# A nanobody against a Terriglobia TFIIB-type domain-containing protein

The starting design was a nanobody (VHH) that laid its three CDR loops and some framework across the strands of a TFIIB-type domain-containing protein from Terriglobia. All structures and outcomes here were predicted by computer, and nothing was measured in the lab.

Target: MKTRKLEIACPQCGSKEVFYSCTPGCCFNHVCSDCGTTFEPATTATGRTAQGIIPPDPLPDATDPTAECARCTSTEVYMTPDGACVCAKCGSLLTLELTEIAPG

Starting binder: EVQLVESGGGLVQPGGSLTLSCAASGSISDIFIMAWYRQAPGKKRELVAGIAPNGYAKYMDSVKGRFTISRDNAKNSVYLQMNSLRAEDTAVYYCAALIKTLSGKPAPYWGQGTLVTVSS

Backbone model:
């Protein structure tokens, strides 16, 4: 199963210009470059698994959207061809929920 | 050519105040995090405070209530108001920012540092 980088839209304005914005010791999680909203993606395991997962090539960069697998805590979480989320480490199929961190 | 330039460092007595400033210049599309770090001689560099584009700020525990970080997005600038200074605040203070250039992905940029000395 070929996968791609996570695609996350800002929960406030819908922009796909979203960046994982962390510096050493200071992490603001995901920031929308269009409206400035900060938010955290969280995953929930569906209870289903997949096999033969092929990570994206190239792999995500440090500012690309990222999420933690609810089952195994790996950050190797990518999108399937049909737009779902999957952990490449444990094979868990995941759903994604976005929570605004610092509502204005 | 993105540059971060700090100013406002100097010598101050314990209990005194200083304001640090940092301005970003160059071919900038967006600035995400802006932050202040410090490094005292013989110690690891540590985060002092950080601020998101929407003004949400975080501080290390030892400076909470004494230091205030703020930013002016129109000027691509970040400030650190330092009050009630102590000898242990003596360090070189570095401005840092996560900046997206017009031609690239966001990357971290650092200033050269400004020295703050709190003398007893």
């Amino acid at each position: 199963m070929k996968t791609r980088k996570l695609e996350i839209a800002c929960p406030q304005c819908g922009s796909k210009e979203v960046f994982y914005s962390c510096t050493p010791g200071c992490c603001f999680n995901h920031v929308c470059s269009d409206c400035g909203t900060t938010f955290e993606p969280a995953t929930t395991a569906t209870g289903r698994t997949a096999q033969g997962i092929i990570p994206p090539d190239p792999l995500p960069d440090a500012t690309d959207p990222t999420a933690e697998c609810a089952r195994c805590t790996s950050t190797e979480v990518y999108m399937t061809p049909d737009g779902a989320c999957v952990c490449a480490k444990c094979g868990s199929l995941l759903t994604l929920e976005l929570t605004e961190i610092a509502p204005g | 050519e993105v540059q971060l330039v700090e100013s406002g460092g100097g010598l101050v007595q314990p209990g005194g105040s200083l304001t640090l400033s940092c301005a970003a210049s160059g071919s900038i599309s967006d600035i995400f995090i802006m932050a202040w770090y410090r490094q005292a001689p013989g110690k690891k560099r540590e985060l002092v405070a950080g601020i998101a584009p929407n003004g949400y700020a975080k501080y290390m525990d030892s400076v909470k209530g004494r230091f205030t970080i703020s930013r002016d997005n129109a000027k691509n600038s970040v400030y650190l108001q330092m009050n009630s200074l102590r000898a242990e605040d003596t360090a070189v203070y570095y401005c840092a920012a996560l900046i997206k250039t017009l031609s690239g992905k966001p990357a971290p940029y650092w200033g050269q540092g400004t020295l703050v000395t709190v003398s007893s």

With each chain numbered sequentially, CDR1 lay over target Phe19, Phe28 and Val31, CDR2 met Phe28 and Gly36, and CDR3 reached from Phe19 to the acidic stretch around Asp61. Framework residues touched target Thr23, Pro24 and Cys26. Each variant made its swaps in the running best, initially this binder.

## 1. Lysine 105 to aspartate

In CDR3, Lys105 formed salt bridges with target Asp61 and Asp64, although it also lay near the target's like-charged Lys5. Computed binding went down with aspartate. The binder could not be placed reliably, probably because the new acid repelled the two target aspartates.

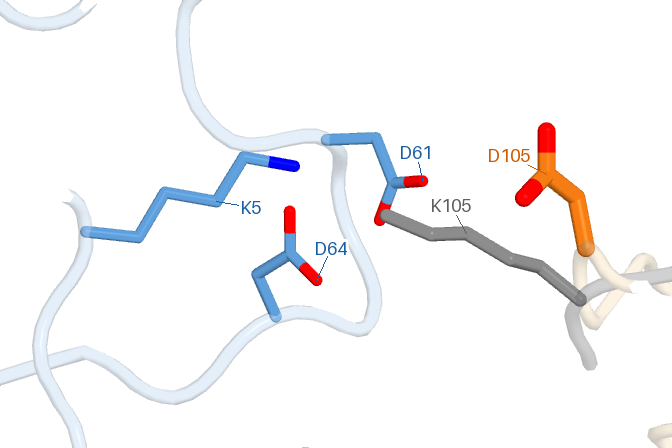
Lysine 105 to aspartate, with the old side chain gray, the new one orange, and target Lys5, Asp61 and Asp64 blue. The close-ups each come from a single predicted structure, whose polar contacts are dashed; the description keeps to bonds found in a majority of the models.

## 2. Proline 106 to alanine

Next along CDR3, Pro106 rested against target Phe19 and Thr63. The swap lowered computed binding and left the pose uncertain. Alanine may be too small to fill this space.

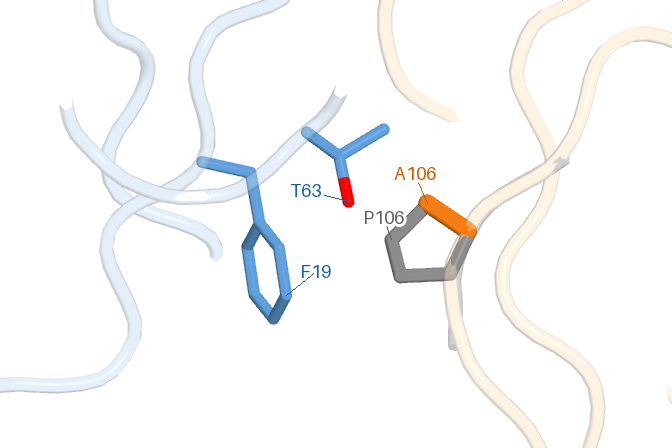
Proline 106 to alanine, overlaid on the earlier pose beside target Phe19 and Thr63.

## 3. Proline 106 to aspartate

The same proline, between target Phe19 and Thr63, became an acid. Computed binding fell, and no dependable pose emerged. A carboxylate likely sits poorly beside an aromatic ring and an acidic loop.

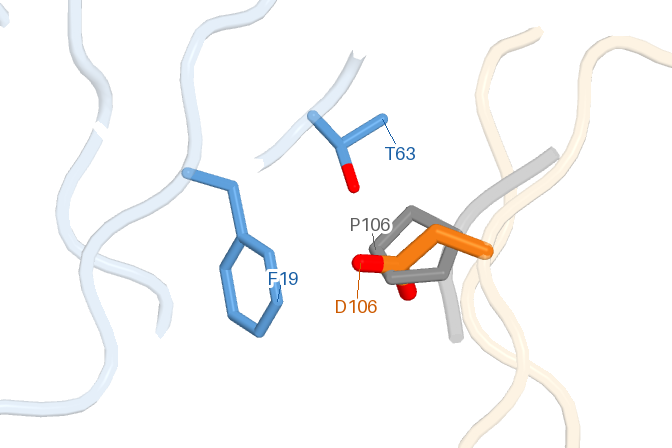
Proline 106 to aspartate, overlaid on the earlier pose beside target Phe19 and Thr63.

## 4. Tyrosine 56 to arginine

Tyr56 in CDR2 leaned on target Phe28, Ile101 and Ala102. With arginine, computed binding went down. The binder's placement was unclear, but this nonpolar patch plausibly prefers a ring to a flexible, charged chain.

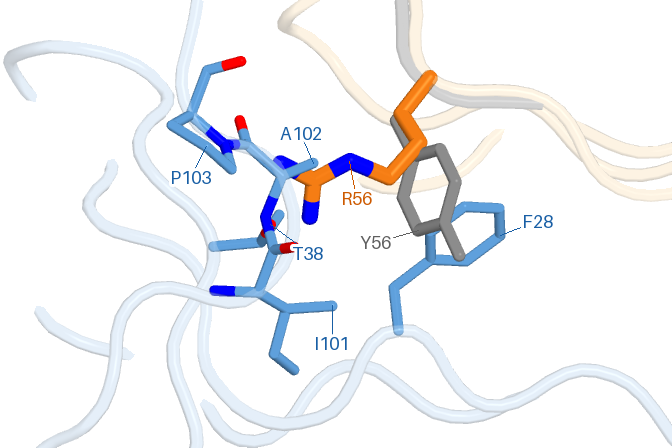
Tyrosine 56 to arginine, overlaid on the earlier pose near target Phe28, Ile101 and Ala102.

## 5. Aspartate 30 to isoleucine

Asp30 in CDR1 only grazed target Ser33. Computed binding went up, and this variant became the running best. Ile30 settled against Ser33, while binder Asn54 moved its hydrogen bond from the backbone of target Gly36 to that of Ile101. Closer packing may have helped, as may removing an acid near target Glu17 and Asp34.

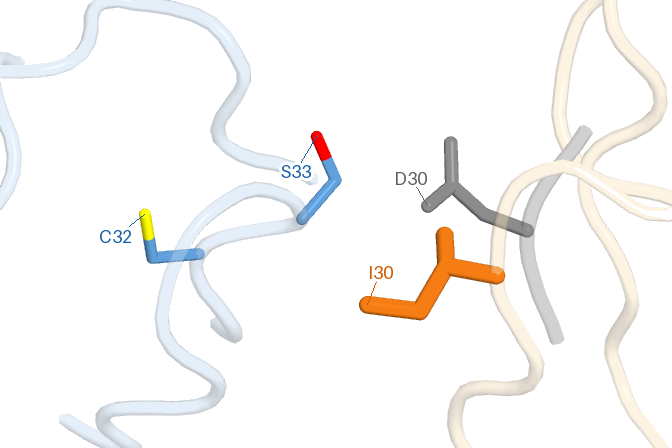
Aspartate 30 to isoleucine, beside target Cys32 and Ser33.

## 6. Lysine 105 to aspartate and proline 106 to leucine

Binder Lys105 paired with target Asp61, and Pro106 touched target Phe19 and Thr63. Together the swaps reduced computed binding, with no trustworthy pose. Charge repulsion could again account for this, but leucine's own effect was not isolated.

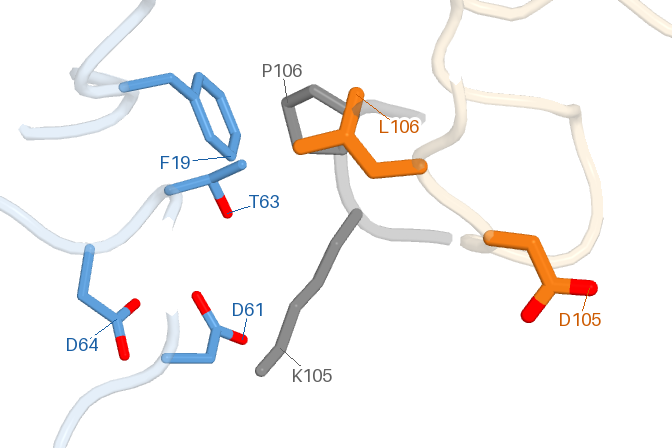
Lysine 105 to aspartate and proline 106 to leucine, near target Phe19, Asp61, Thr63 and Asp64.

## 7. Phenylalanine 32 to asparagine

Phe32 in CDR1 covered target Phe19, Val31 and Ser33. Computed binding rose sharply, and the swap joined Ile30 in the running best. Asn32 still touched Phe19 and Val31, and added hydrogen bonds to Ser33 and the Val31 backbone. Nearby, binder Ile30 shifted from target Ser33 to Glu17. The amide probably satisfied polar groups that a phenyl ring could only cover.

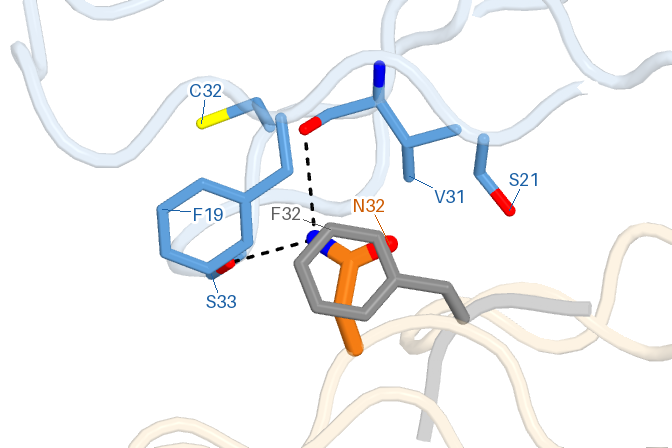
Phenylalanine 32 to asparagine, among target Phe19, Val31 and Ser33.

## 8. Isoleucine 30 to arginine

Binder Ile30 now lay against target Glu17 and Phe19. Arginine left computed binding about level, so isoleucine stayed. Arg30 touched target Glu17 and Ser33 and formed a salt bridge with Asp34, perhaps just offsetting the lost Phe19 contact.

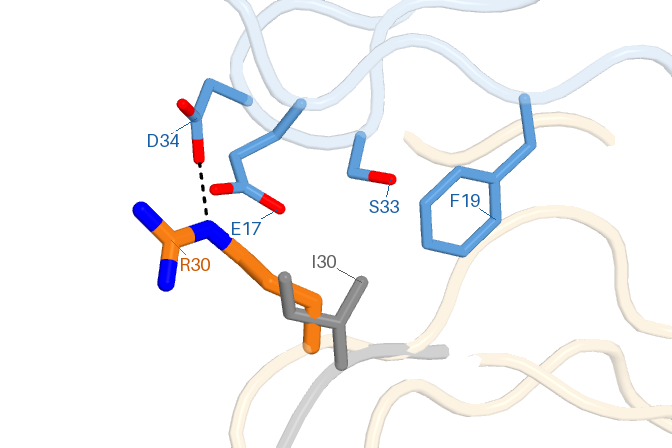
Isoleucine 30 to arginine, near target Glu17, Phe19, Ser33 and Asp34.

## 9. Lysine 105 to aspartate

In the running best, Lys105 still made its salt bridge to target Asp61. Reversing the charge sent computed binding far down, and no reliable pose was found. The changes in CDR1 apparently could not compensate for an acid facing the acidic loop.

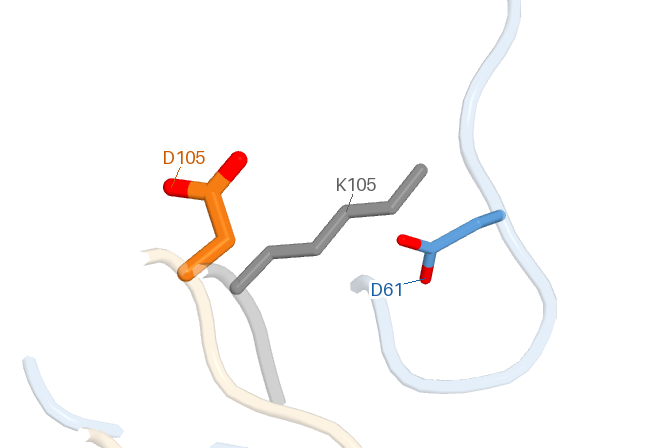
Lysine 105 to aspartate, beside target Asp61.

## 10. Isoleucine 33 to methionine and asparagine 54 to glutamine

Ile33 in CDR1 touched target Ser21, Phe28 and Val31, while Asn54 in CDR2 hydrogen-bonded to the target backbone at Gly36 and Pro103. Computed binding dropped steeply. Met33 lost the Val31 contact, and Gln54 lay against target Cys35, Gly36 and Gly104 without either hydrogen bond. Either longer side chain might have spoiled the fit.

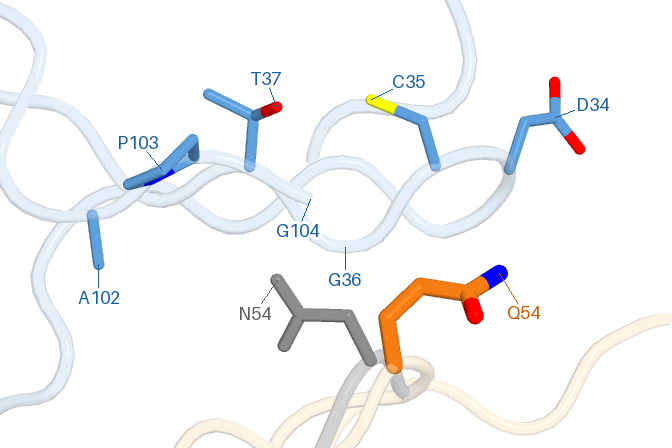
Asparagine 54 to glutamine, near target Cys35, Gly36, Pro103 and Gly104.

## 11. Asparagine 32 to phenylalanine and isoleucine 33 to proline

Binder Asn32 hydrogen-bonded to target Val31 and Ser33, and Ile33 sat on target Ser21, Phe28 and Val31. A large fall in computed binding followed. The binder shifted, with Phe32 only brushing target Phe19 and Pro33 meeting Phe19, Phe28 and Val31. Losing the hydrogen bonds likely mattered, though proline may also have distorted CDR1.

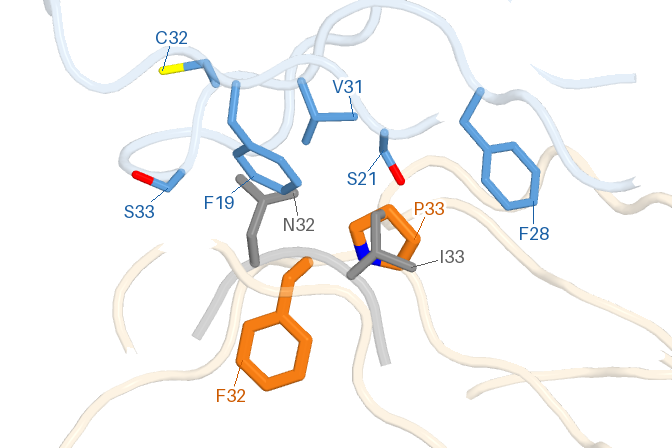
Asparagine 32 to phenylalanine and isoleucine 33 to proline, near target Phe19, Phe28, Val31 and Ser33.

## 12. Isoleucine 51 to phenylalanine

Ile51 in CDR2 hardly reached target Phe28. Computed binding went down sharply. Phe51 made just as little contact, but binder Asn32 lost its hold on target Phe19 and its bond to the Val31 backbone, while framework Tyr37 picked up target Pro24. The bulkier ring may have acted indirectly by displacing CDR1.

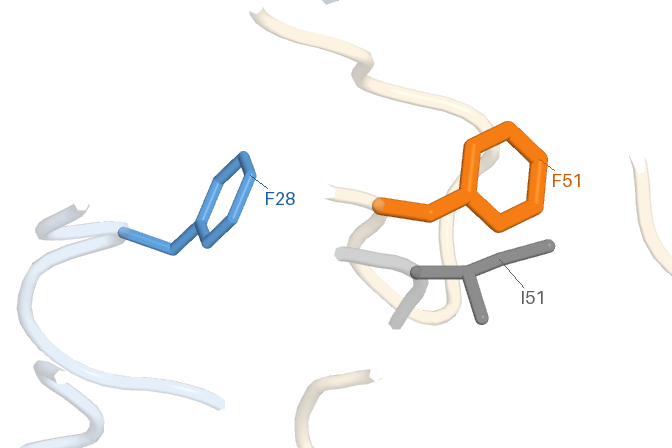
Isoleucine 51 to phenylalanine, beside target Phe28.

## 13. Asparagine 32 to serine

Binder Asn32 lay on target Phe19 and Val31, bonding to Ser33 and the Val31 backbone. Serine cut computed binding heavily. Only the Phe19 contact survived, suggesting that polarity is insufficient here without the amide's reach.

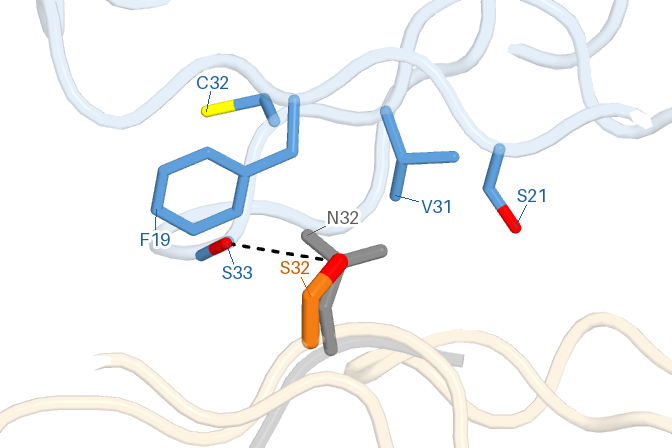
Asparagine 32 to serine, among target Phe19, Val31 and Ser33.

## 14. Glycine 50 to tyrosine

Gly50 in CDR2 made glancing contact with target Cys26 and Phe28. Computed binding plunged, and the pose became uncertain. There was probably no room for a large ring.

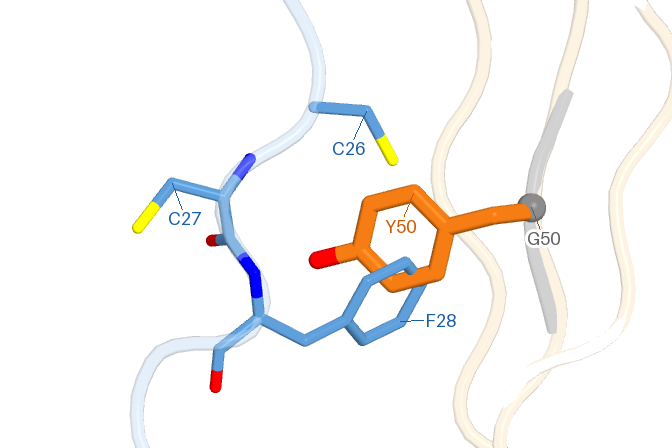
Glycine 50 to tyrosine, overlaid on the earlier pose beside target Cys26, Cys27 and Phe28.

## 15. Isoleucine 30 to arginine and proline 106 to glutamine

Binder Ile30 touched target Glu17 and Phe19, and binder Pro106 also met Phe19. Computed binding went up, and both swaps entered the running best. Arg30 formed a salt bridge with target Asp34. Gln106 kept the Phe19 contact and hydrogen-bonded to the side chain and backbone of target Thr63, although binder Lys105 lost its bridge to Asp61. Since arginine alone had changed little, the gain likely came from glutamine or from the combination.

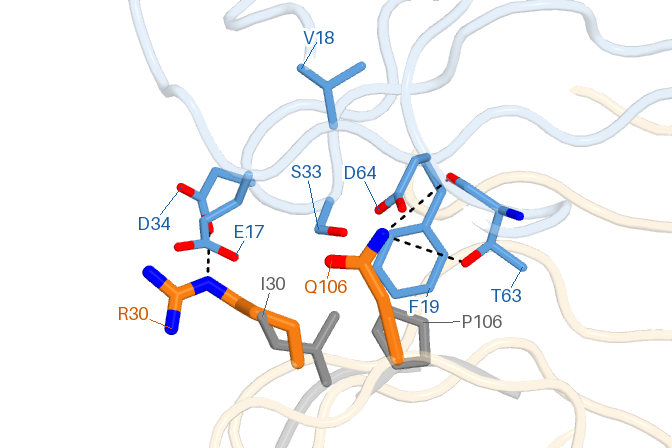
Isoleucine 30 to arginine and proline 106 to glutamine, near target Glu17, Phe19, Asp34 and Thr63.

## 16. Asparagine 32 to valine and glutamine 106 to tryptophan

Both binder residues made hydrogen bonds, Asn32 to target Val31 and Ser33, and Gln106 to target Thr63. This variant had far lower computed binding. Val32 touched Val31 and Ser33, and Trp106 touched target Phe19 and Ser33, but those bonds were gone. Their loss, tryptophan's bulk, or both could explain the drop.

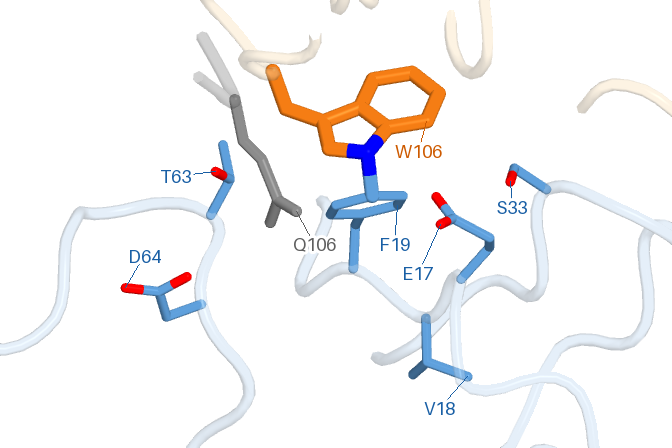
Glutamine 106 to tryptophan, near target Phe19, Ser33 and Thr63.

## 17. Glutamine 106 to valine

Binder Gln106 rested on target Phe19 and bonded to Thr63. Computed binding held about steady with valine, and glutamine was kept. Val106 touched both residues without hydrogen bonds, so filling this space may serve as well as bonding across it.

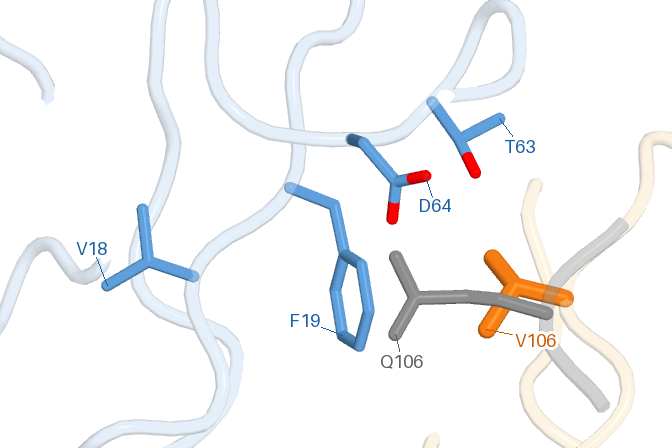
Glutamine 106 to valine, beside target Phe19 and Thr63.

## What the predictions favor

Variant 15 was the best overall, with computed binding far above the start. It carried aspartate 30 to arginine, phenylalanine 32 to asparagine and proline 106 to glutamine.

Final binder: EVQLVESGGGLVQPGGSLTLSCAASGSISRINIMAWYRQAPGKKRELVAGIAPNGYAKYMDSVKGRFTISRDNAKNSVYLQMNSLRAEDTAVYYCAALIKTLSGKQAPYWGQGTLVTVSS

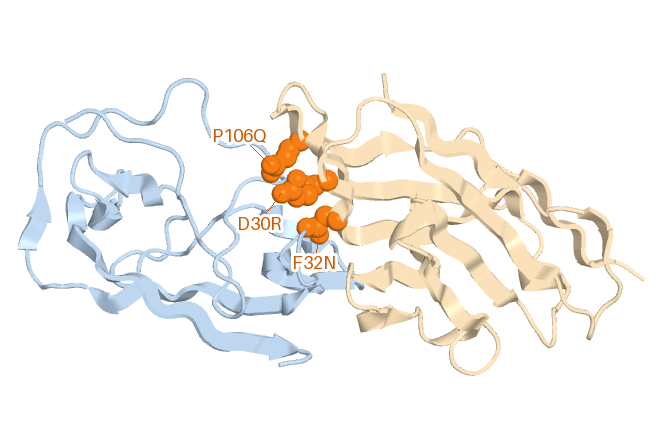
The final complex, with the target pale blue, the binder pale orange and side chains changed from the start as orange spheres.

The predictions most clearly favored asparagine at binder position 32, where it packed against target Phe19 while hydrogen-bonding to Ser33 and the Val31 backbone. Position 30 did better with isoleucine or arginine than with aspartate. Position 106 suited a medium-sized, uncharged side chain, glutamine or valine, between target Phe19 and Thr63.

Binder Ile33 and Tyr56 supplied nonpolar cover for target Phe28, Asn54 bonded to the backbone of target Gly36, and Leu98 and Lys100 flanked target Phe19, with the lysine also pairing with target Glu17. The predictions argued against acids at binder positions 105 and 106, alanine at 106, arginine at 56, phenylalanine or serine at 32, and aromatic bulk at 50 or 51.